The target was a Tox-REase-5 domain-containing protein from Burkholderiales.

Target sequence: MRTKDDAQAASRPVVDSQESCKPCPPATSGTKVRNNHGVNWPAYEYQARVTGFAFDTEACRWSDEWKWLANDYDGFRPGECLLQEAKGNYDQFLDGSIPRAQDFFQGWAPMIESAINRSKVVNDNPPTRLRYYFQGRLTYKKMARHLRFLRIESEYFP

Starting minibinder sequence: MPSKGEEYDFIALQILPGLQELSKEGVSPDDLTDEHLEQIAEVLRRDTGLSKEEAVKIVRKHIDKVVEVLKQ

Here is the predicted structure of the unmutated complex.
């Protein structure tokens, strides 16, 4: 007879008196959503490489993402309680190759605003973690200081 | 997902090389023809798989803002 045994029958270390460790809030109250693309296909491909979520850049042009507390995150790893944001390569705006690059770089301010908003939500809901992944080294360096201040993890992941 | 600003940034990067090439040929950004817009849109088509018509529509929608920024 197989067993888990006895001790296990009676003592099934069922942690029945208390909740064991609290489950991860984005796992409890978040959900996968399917969002339609714009035209920045390299960024959508990078997002999928980081997250492993399903996507289609050809026919229906969508990516699966993780919606939680009014924000969509590019991905989510429930085993690590880790929400993920993937940012493609914007180094051409930062390396001096485009005159007046700041006048074209419309995504920078919204990226910072999004990080601030996400930081508030994530830091109010431990043990939730958020990590940003950057395809571009200069993009990473420019954002990392802001993210460190916001207590958000980040890494360069080309 | 890229924000709307990041989508604009990508489109601007696809438009700029074509504008630079036309400028070397002496074509003013104020004098762009439909054929010029098709030439500008070719990089966008290649990177996205969009039809010619869709790519030109996107270029036409954004080209004036890109040109305006360059003139400042």
């Amino acid at each position: 007879m197989r067993t888990k045994d006895d001790a296990q029958a009676a003592s099934r270390p069922v942690v029945d008196s208390q909740e064991s460790c609290k489950p991860c809030p984005p796992a409890t109250s978040g959900t996968k959503v399917r969002n339609n693309h714009g035209v920045n296909w390299p960024a959508y491909e990078y997002q999928a490489r980081v997250t492993g979520f399903a996507f289609d850049t050809e026919a229906c042009r969508w990516s699966d993402e993780w919606k939680w507390l009014a924000n969509d995150y590019d991905g989510f790893r429930p085993g690590e309680c880790l929400l993920q944001e993937a940012k493609g390569n914007y180094d051409q705006f930062l390396d001096g190759s485009i005159p007046r690059a700041q006048d074209f770089f419309q995504g920078w301010a919204p990226m910072i605003e999004s990080a601030i908003n996400r930081s508030k939500v994530v830091n109010d809901n431990p043990p939730t973690r958020l990590r940003y992944y950057f395809q571009g080294r200069l993009t990473y360096k420019k954002m990392a200081r802001h993210l460190r201040f916001l207590r958000i993890e980040s890494e360069y992941f080309p | 997902m890229p924000s709307k600003g990041e989508e604009y940034d990508f489109i601007a990067l696809q438009i700029l090389p074509g504008l630079q090439e036309l400028s070397k040929e002496g074509v003013s950004p104020d004098d762009l023809t439909d054929e010029h817009l098709e030439q500008i849109a070719e990089v966008l088509r290649r990177d996205t798989g969009l039809s010619k018509e869709e790519a030109v529509k996107i270029v036409r929608k954004h080209i004036d803002k890109v040109v305006e920024v360059l003139k400042q």

All structures and binding outcomes described here were computed predictions, not measurements.

## Mutant 1: Y8W

The starting design served as the first reference. Y8W enlarged Tyr8, which lay in the binder's first helix against target Gln106. The mutant ranked far worse and could not be placed reliably on the target. The bulkier indole may have fitted poorly beside the target loop.

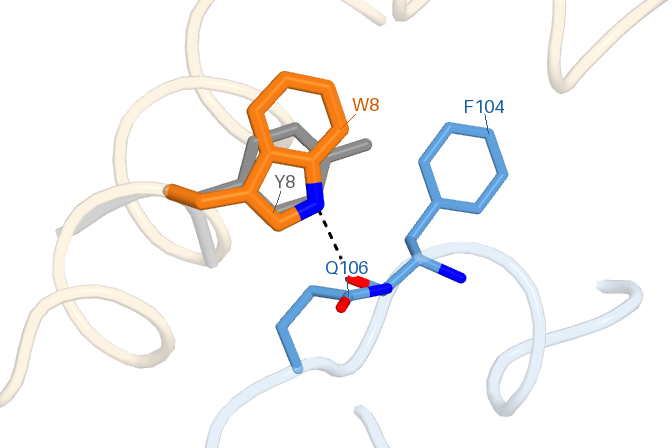
Y8W near target Phe104 and Gln106, with the old side chain in gray, the new one in orange and target residues in blue. These views use one predicted model apiece and draw its polar contacts as dashes; the text follows the consensus of the predictions, so the two can differ.

## Mutant 2: S3Y

S3Y put an aromatic ring in the binder's opening loop, where Ser3 had only grazed target Gly107 and Pro110. This was predicted to weaken binding. No dependable bound arrangement emerged, perhaps because the site had little room despite its sparse contacts.

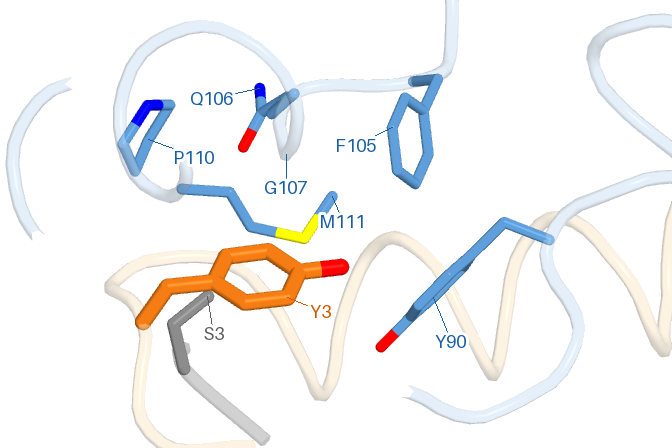
S3Y beside target Gln106, Gly107 and Pro110.

## Mutant 3: E6R

E6R reversed the charge of Glu6, a first-helix residue that formed a salt bridge with target Lys87 and both leaned on and hydrogen-bonded to target Tyr90. The mutant ranked far below the reference, and its position was uncertain. Arginine probably turned an attraction to the lysine into a repulsion.

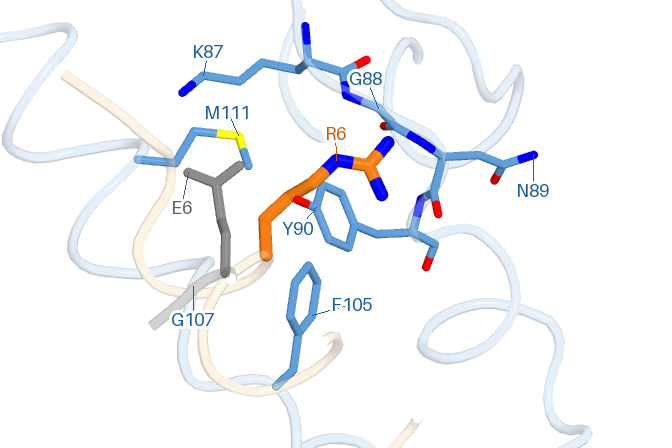
E6R overlaid on the reference pose, near target Lys87 and Tyr90.

## Mutant 4: E7Q

E7Q neutralized binder Glu7, which rested against target Gly38 and Asn40 and hydrogen-bonded to Tyr44 and the backbone of Val39 and Asn40. Predicted binding weakened, with no well-defined complex. Because glutamine is nearly the same size, the loss suggested that this target loop preferred a carboxylate, a stronger hydrogen-bond acceptor than an amide.

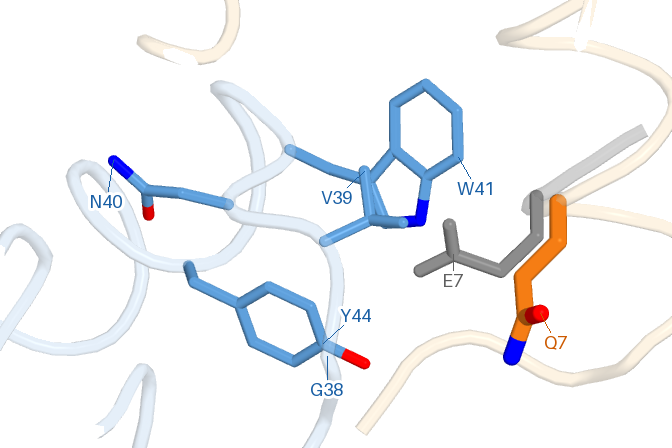
E7Q beside target Gly38, Val39, Asn40 and Tyr44.

## Mutant 5: P2I

P2I replaced the binder's loop residue Pro2, which nestled against target Asn40, Ala43 and Tyr44. The mutant ranked worse and gave no trustworthy pose. Isoleucine kept the site nonpolar, so proline's compact shape or its restraint of the backbone probably mattered.

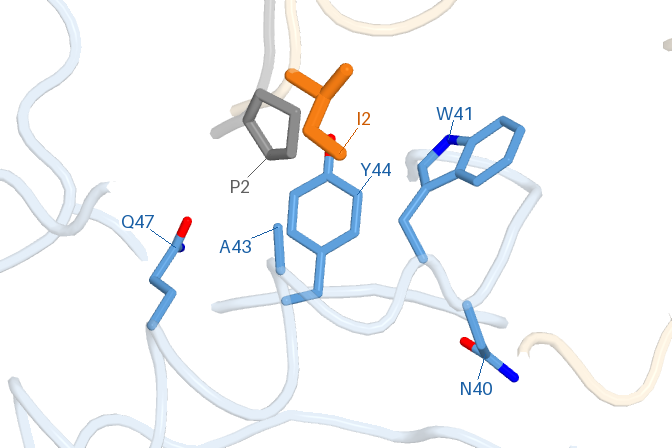
P2I near target Asn40, Ala43 and Tyr44.

## Mutant 6: F10T

F10T removed the ring of binder Phe10, which reached from the first helix across target Val39, Asn40 and Pro42. The replacement was predicted to weaken binding greatly, and the binding mode was unresolved. Threonine, small, polar and less suited to helices, presumably could not cover the same surface.

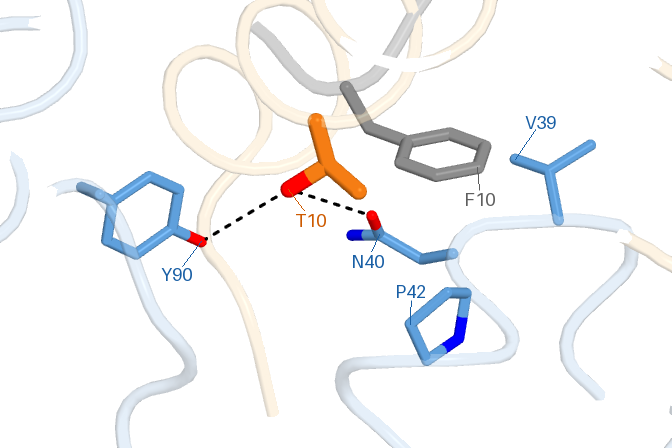
F10T facing target Val39, Asn40 and Pro42.

## Mutant 7: E6W

E6W exchanged binder Glu6, the partner of target Lys87 and Tyr90, for a large neutral aromatic. It ranked far worse, without a convincing placement. Charge repulsion could not explain this result, which pointed to the missing carboxylate as a defect shared with E6R.

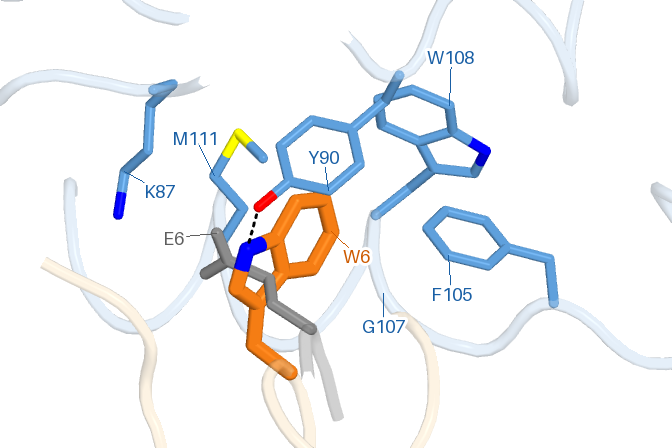
E6W among target Lys87, Tyr90, Phe105 and Met111.

## Mutant 8: L13V

L13V shortened binder Leu13, a first-helix residue in contact with target Gln92 and Phe93. Modelled binding fell steeply, and no reliable complex was obtained. Valine may have been too short to reach this target helix, and its branching near the backbone may have destabilized the binder's own.

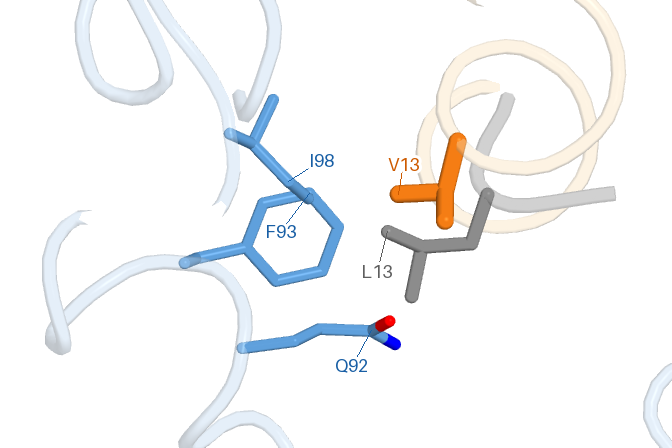
L13V near target Gln92, Phe93 and Ile98.

## Mutant 9: E6H

E6H offered target Lys87 and Tyr90 an imidazole in place of binder Glu6. The mutant ranked far worse, its pose again in doubt. Histidine can form hydrogen bonds but lacks a negative charge, so polarity alone appeared insufficient here.

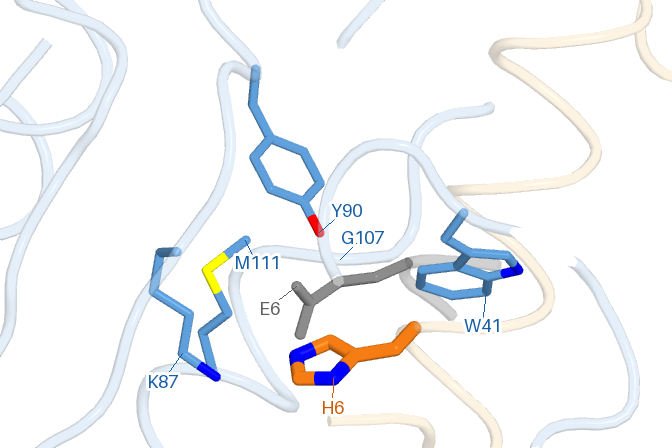
E6H beside target Lys87 and Tyr90.

## Mutant 10: L50M

L50M altered the loop before the binder's third helix, where Leu50 touched target Val39. The ranking was essentially unchanged, and the reference was kept. Met50 made only a glancing contact with target Arg61, suggesting that the original leucine contact contributed little.

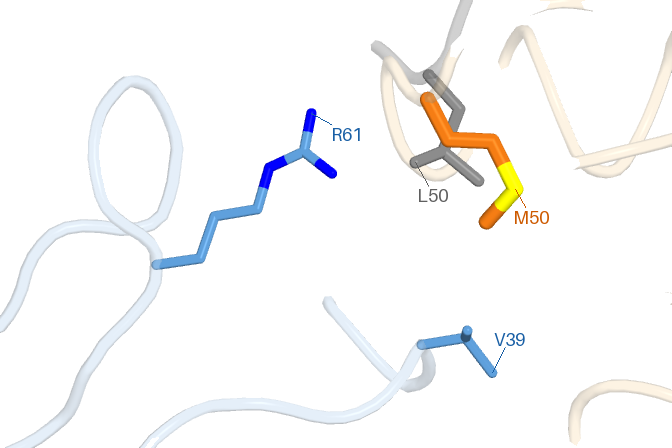
L50M near target Val39 and Arg61.

## Mutant 11: M1Y

M1Y replaced the binder's first residue. Met1 lay against target Asn35, Asn36, His37, Tyr44 and Glu65, while its backbone hydrogen-bonded to target Gln47, Glu65 and Asp74. The mutant ranked about level with the reference and was not adopted. Tyr1 still touched His37, Tyr44 and Glu65 and retained the backbone bonds to both acids. Those bonds needed no particular side chain, which may explain the tolerance.

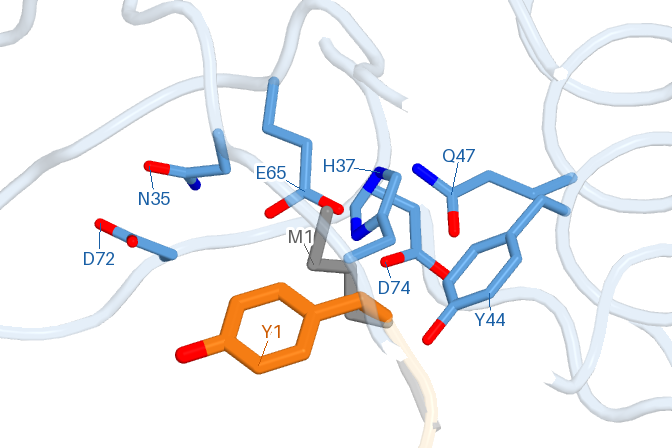
M1Y among target His37, Tyr44, Glu65 and Asp74.

## Mutant 12: P17K

P17K replaced a proline in the binder's first helix that had no persistent contact with the target. It was predicted to strengthen binding greatly, and the mutant became the reference. Lys17 hydrogen-bonded to target Gln92 and lay against target Ile98. Binder Leu13 and Leu16 now reached Ile98 as well, and Leu16 also met target Ala101. Proline interrupts helical hydrogen bonding, so its removal may have seated the helix better, adding to the benefit of lysine's own contacts.

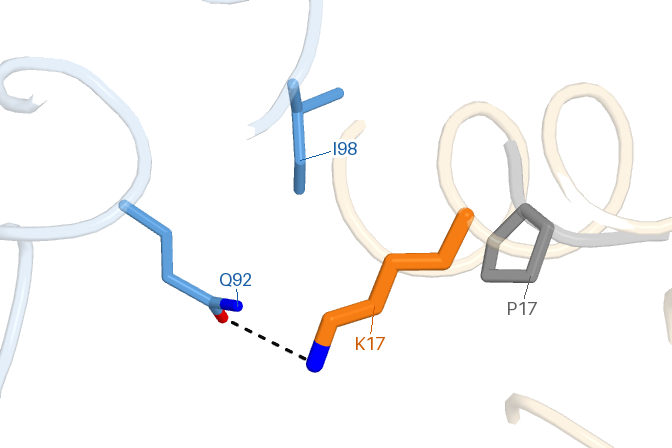
P17K beside target Gln92 and Ile98.

## Mutant 13: G49P

With Lys17 in place, G49P changed a binder loop glycine that only brushed target Trp41. The mutant ranked better and became the reference, carrying both replacements. Pro49 and its neighbour Leu50 settled against Trp41, and binder Glu54 gained a salt bridge to target Arg61. Packing was lost between binder Glu7 and target Asn40, and between Leu50 and target Val39. Proline probably stiffened the loop while offering the indole a nonpolar surface.

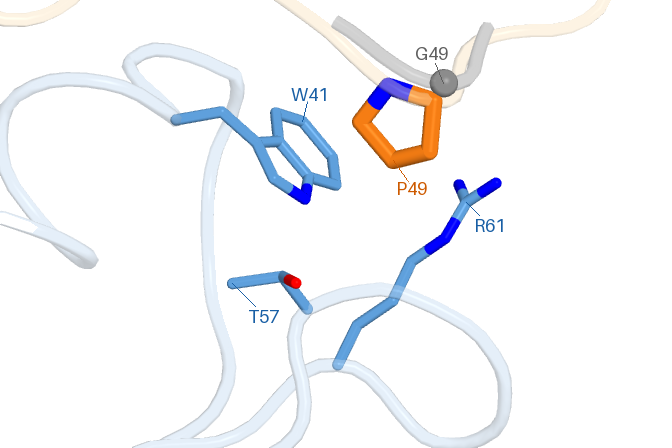
G49P near target Trp41 and Arg61.

## Mutant 14: E7L

E7L put a hydrocarbon side chain in place of binder Glu7, which still touched target Gly38 and hydrogen-bonded to Tyr44 and the backbone of Val39 and Asn40. Computed binding was much weaker, and no credible pose was found. Leucine likely left these polar groups without a partner.

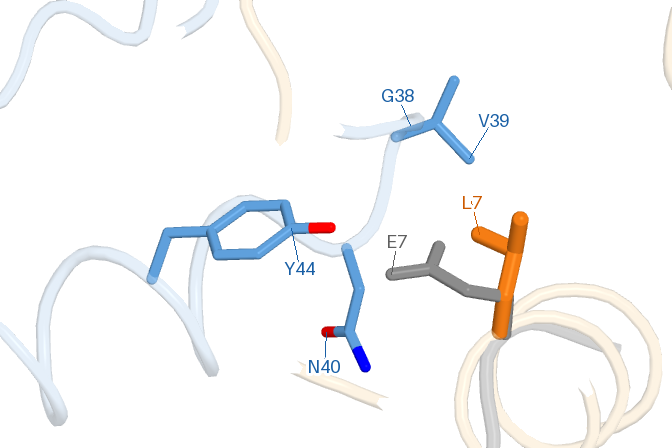
E7L facing target Gly38, Val39, Asn40 and Tyr44.

## Mutant 15: P49Y

P49Y exchanged binder Pro49, which rested on target Trp41, for tyrosine. The mutant ranked far worse. Tyr49 nevertheless touched target Trp41, Glu58, Ala59 and Cys60. Elsewhere, binder Glu7 regained its packing against target Asn40, and binder Glu6 lost contact with target Met111. The contacts did not explain so large a decline, though the loss of proline's rigidity may have contributed.

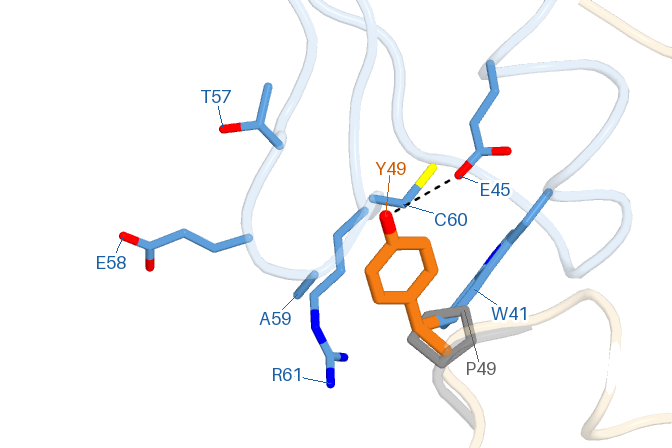
P49Y beside target Trp41, Glu58, Ala59 and Cys60.

## Mutant 16: E7K

E7K reversed the charge of binder Glu7, the hydrogen-bond partner of target Val39, Asn40 and Tyr44. This was predicted to weaken binding severely. Lys7 merely skimmed target His37, Gly38 and Tyr44, forming none of those bonds. Binder Ile58 gained contact with target Val39, but binder Met1, Leu16 and Leu50 parted from target Asn36, Ile98 and Trp41, respectively. As with glutamine and leucine, the likely cause was the absent carboxylate.

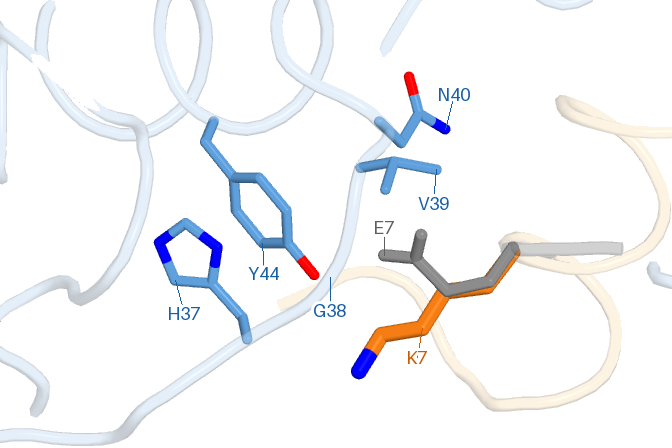
E7K near target His37, Gly38, Val39, Asn40 and Tyr44.

## Mutant 17: P2Q

P2Q introduced a flexible polar residue where binder Pro2 met target Asn40, Ala43 and Tyr44. It ranked far worse than the reference. Gln2 kept the latter two contacts and added hydrogen bonds to target Tyr90 and, through its backbone, Tyr44. Binder Met1 lost target Asn36, while binder Pro49 and Leu50 gained target Ala59 and Val39, respectively. Taken with P2I, this suggested that proline's shape and stiffness were worth more than extra hydrogen bonds.

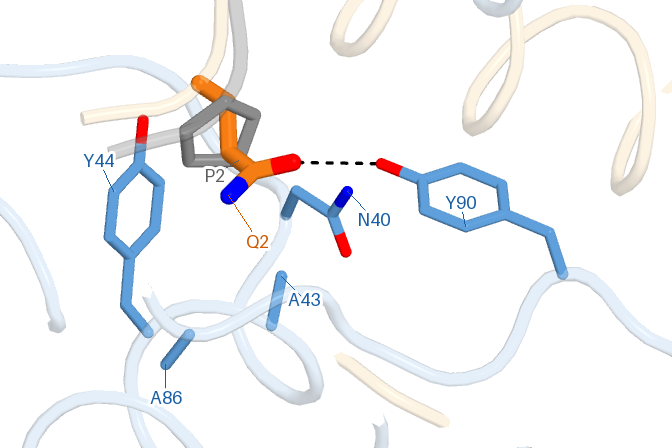
P2Q among target Asn40, Ala43, Tyr44 and Tyr90.

## Mutant 18: D9G

D9G removed the side chain of Asp9 in the binder's first helix. It had touched target Phe93, Phe105 and Gln106 and hydrogen-bonded to the backbone of Gln106 and Gly107. The replacement was predicted to strengthen binding and was retained.

Gly9 had only faint contact with target Phe93, Phe104 and Phe105. However, binder Glu6 now pressed against Phe105, and binder Glu7 against target Asn40 and Tyr44. Binder Glu6, Asp47 and Leu50 lost touch with target Met111, Pro42 and Trp41, respectively. Burying a charge beside aromatic rings may have cost more than the hydrogen bonds repaid, or glycine may have let the helix settle closer.

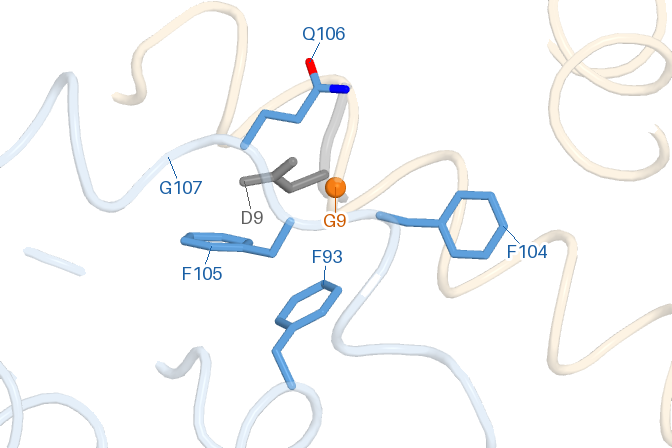
D9G beside target Phe93, Phe104, Phe105, Gln106 and Gly107.

## The resulting design

The best design combined P17K, G49P and D9G. It ranked far better than the start, and its interface was predicted with confidence.

Final sequence: MPSKGEEYGFIALQILKGLQELSKEGVSPDDLTDEHLEQIAEVLRRDTPLSKEEAVKIVRKHIDKVVEVLKQ

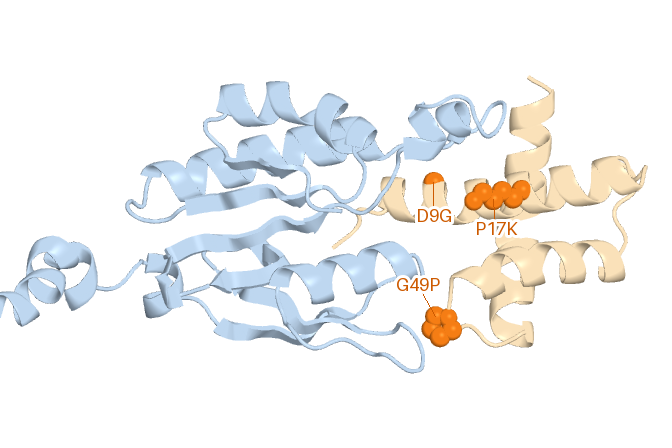
The final complex, with the target in pale blue, the binder in pale orange and side chains that differ from the start as orange spheres.

The predictions favored a binder whose first helix carried two glutamates: Glu6 for target Lys87 and Tyr90, and Glu7 for target Tyr44 and the backbone of Val39 and Asn40. They also favored substantial nonpolar side chains nearby, with Phe10 over target Val39 and Pro42, and Leu13 against target Phe93 and Ile98. Binder Tyr8, Ala12, Leu16, Val66, Val69 and Leu70 surrounded target Phe104, although of these only Tyr8 was varied.

Elsewhere on that helix, glycine was preferred to aspartate at position 9, and lysine to proline at 17. Proline was favored in the binder's loops, at position 2 against target Tyr44 and at 49 against target Trp41, while positions 1 and 50 each tolerated the one alternative tried. The predictions argued against removing either glutamate, shrinking residues 10 or 13, adding bulk at 3 or 8, or trading the loop prolines away, even for side chains that made additional contacts.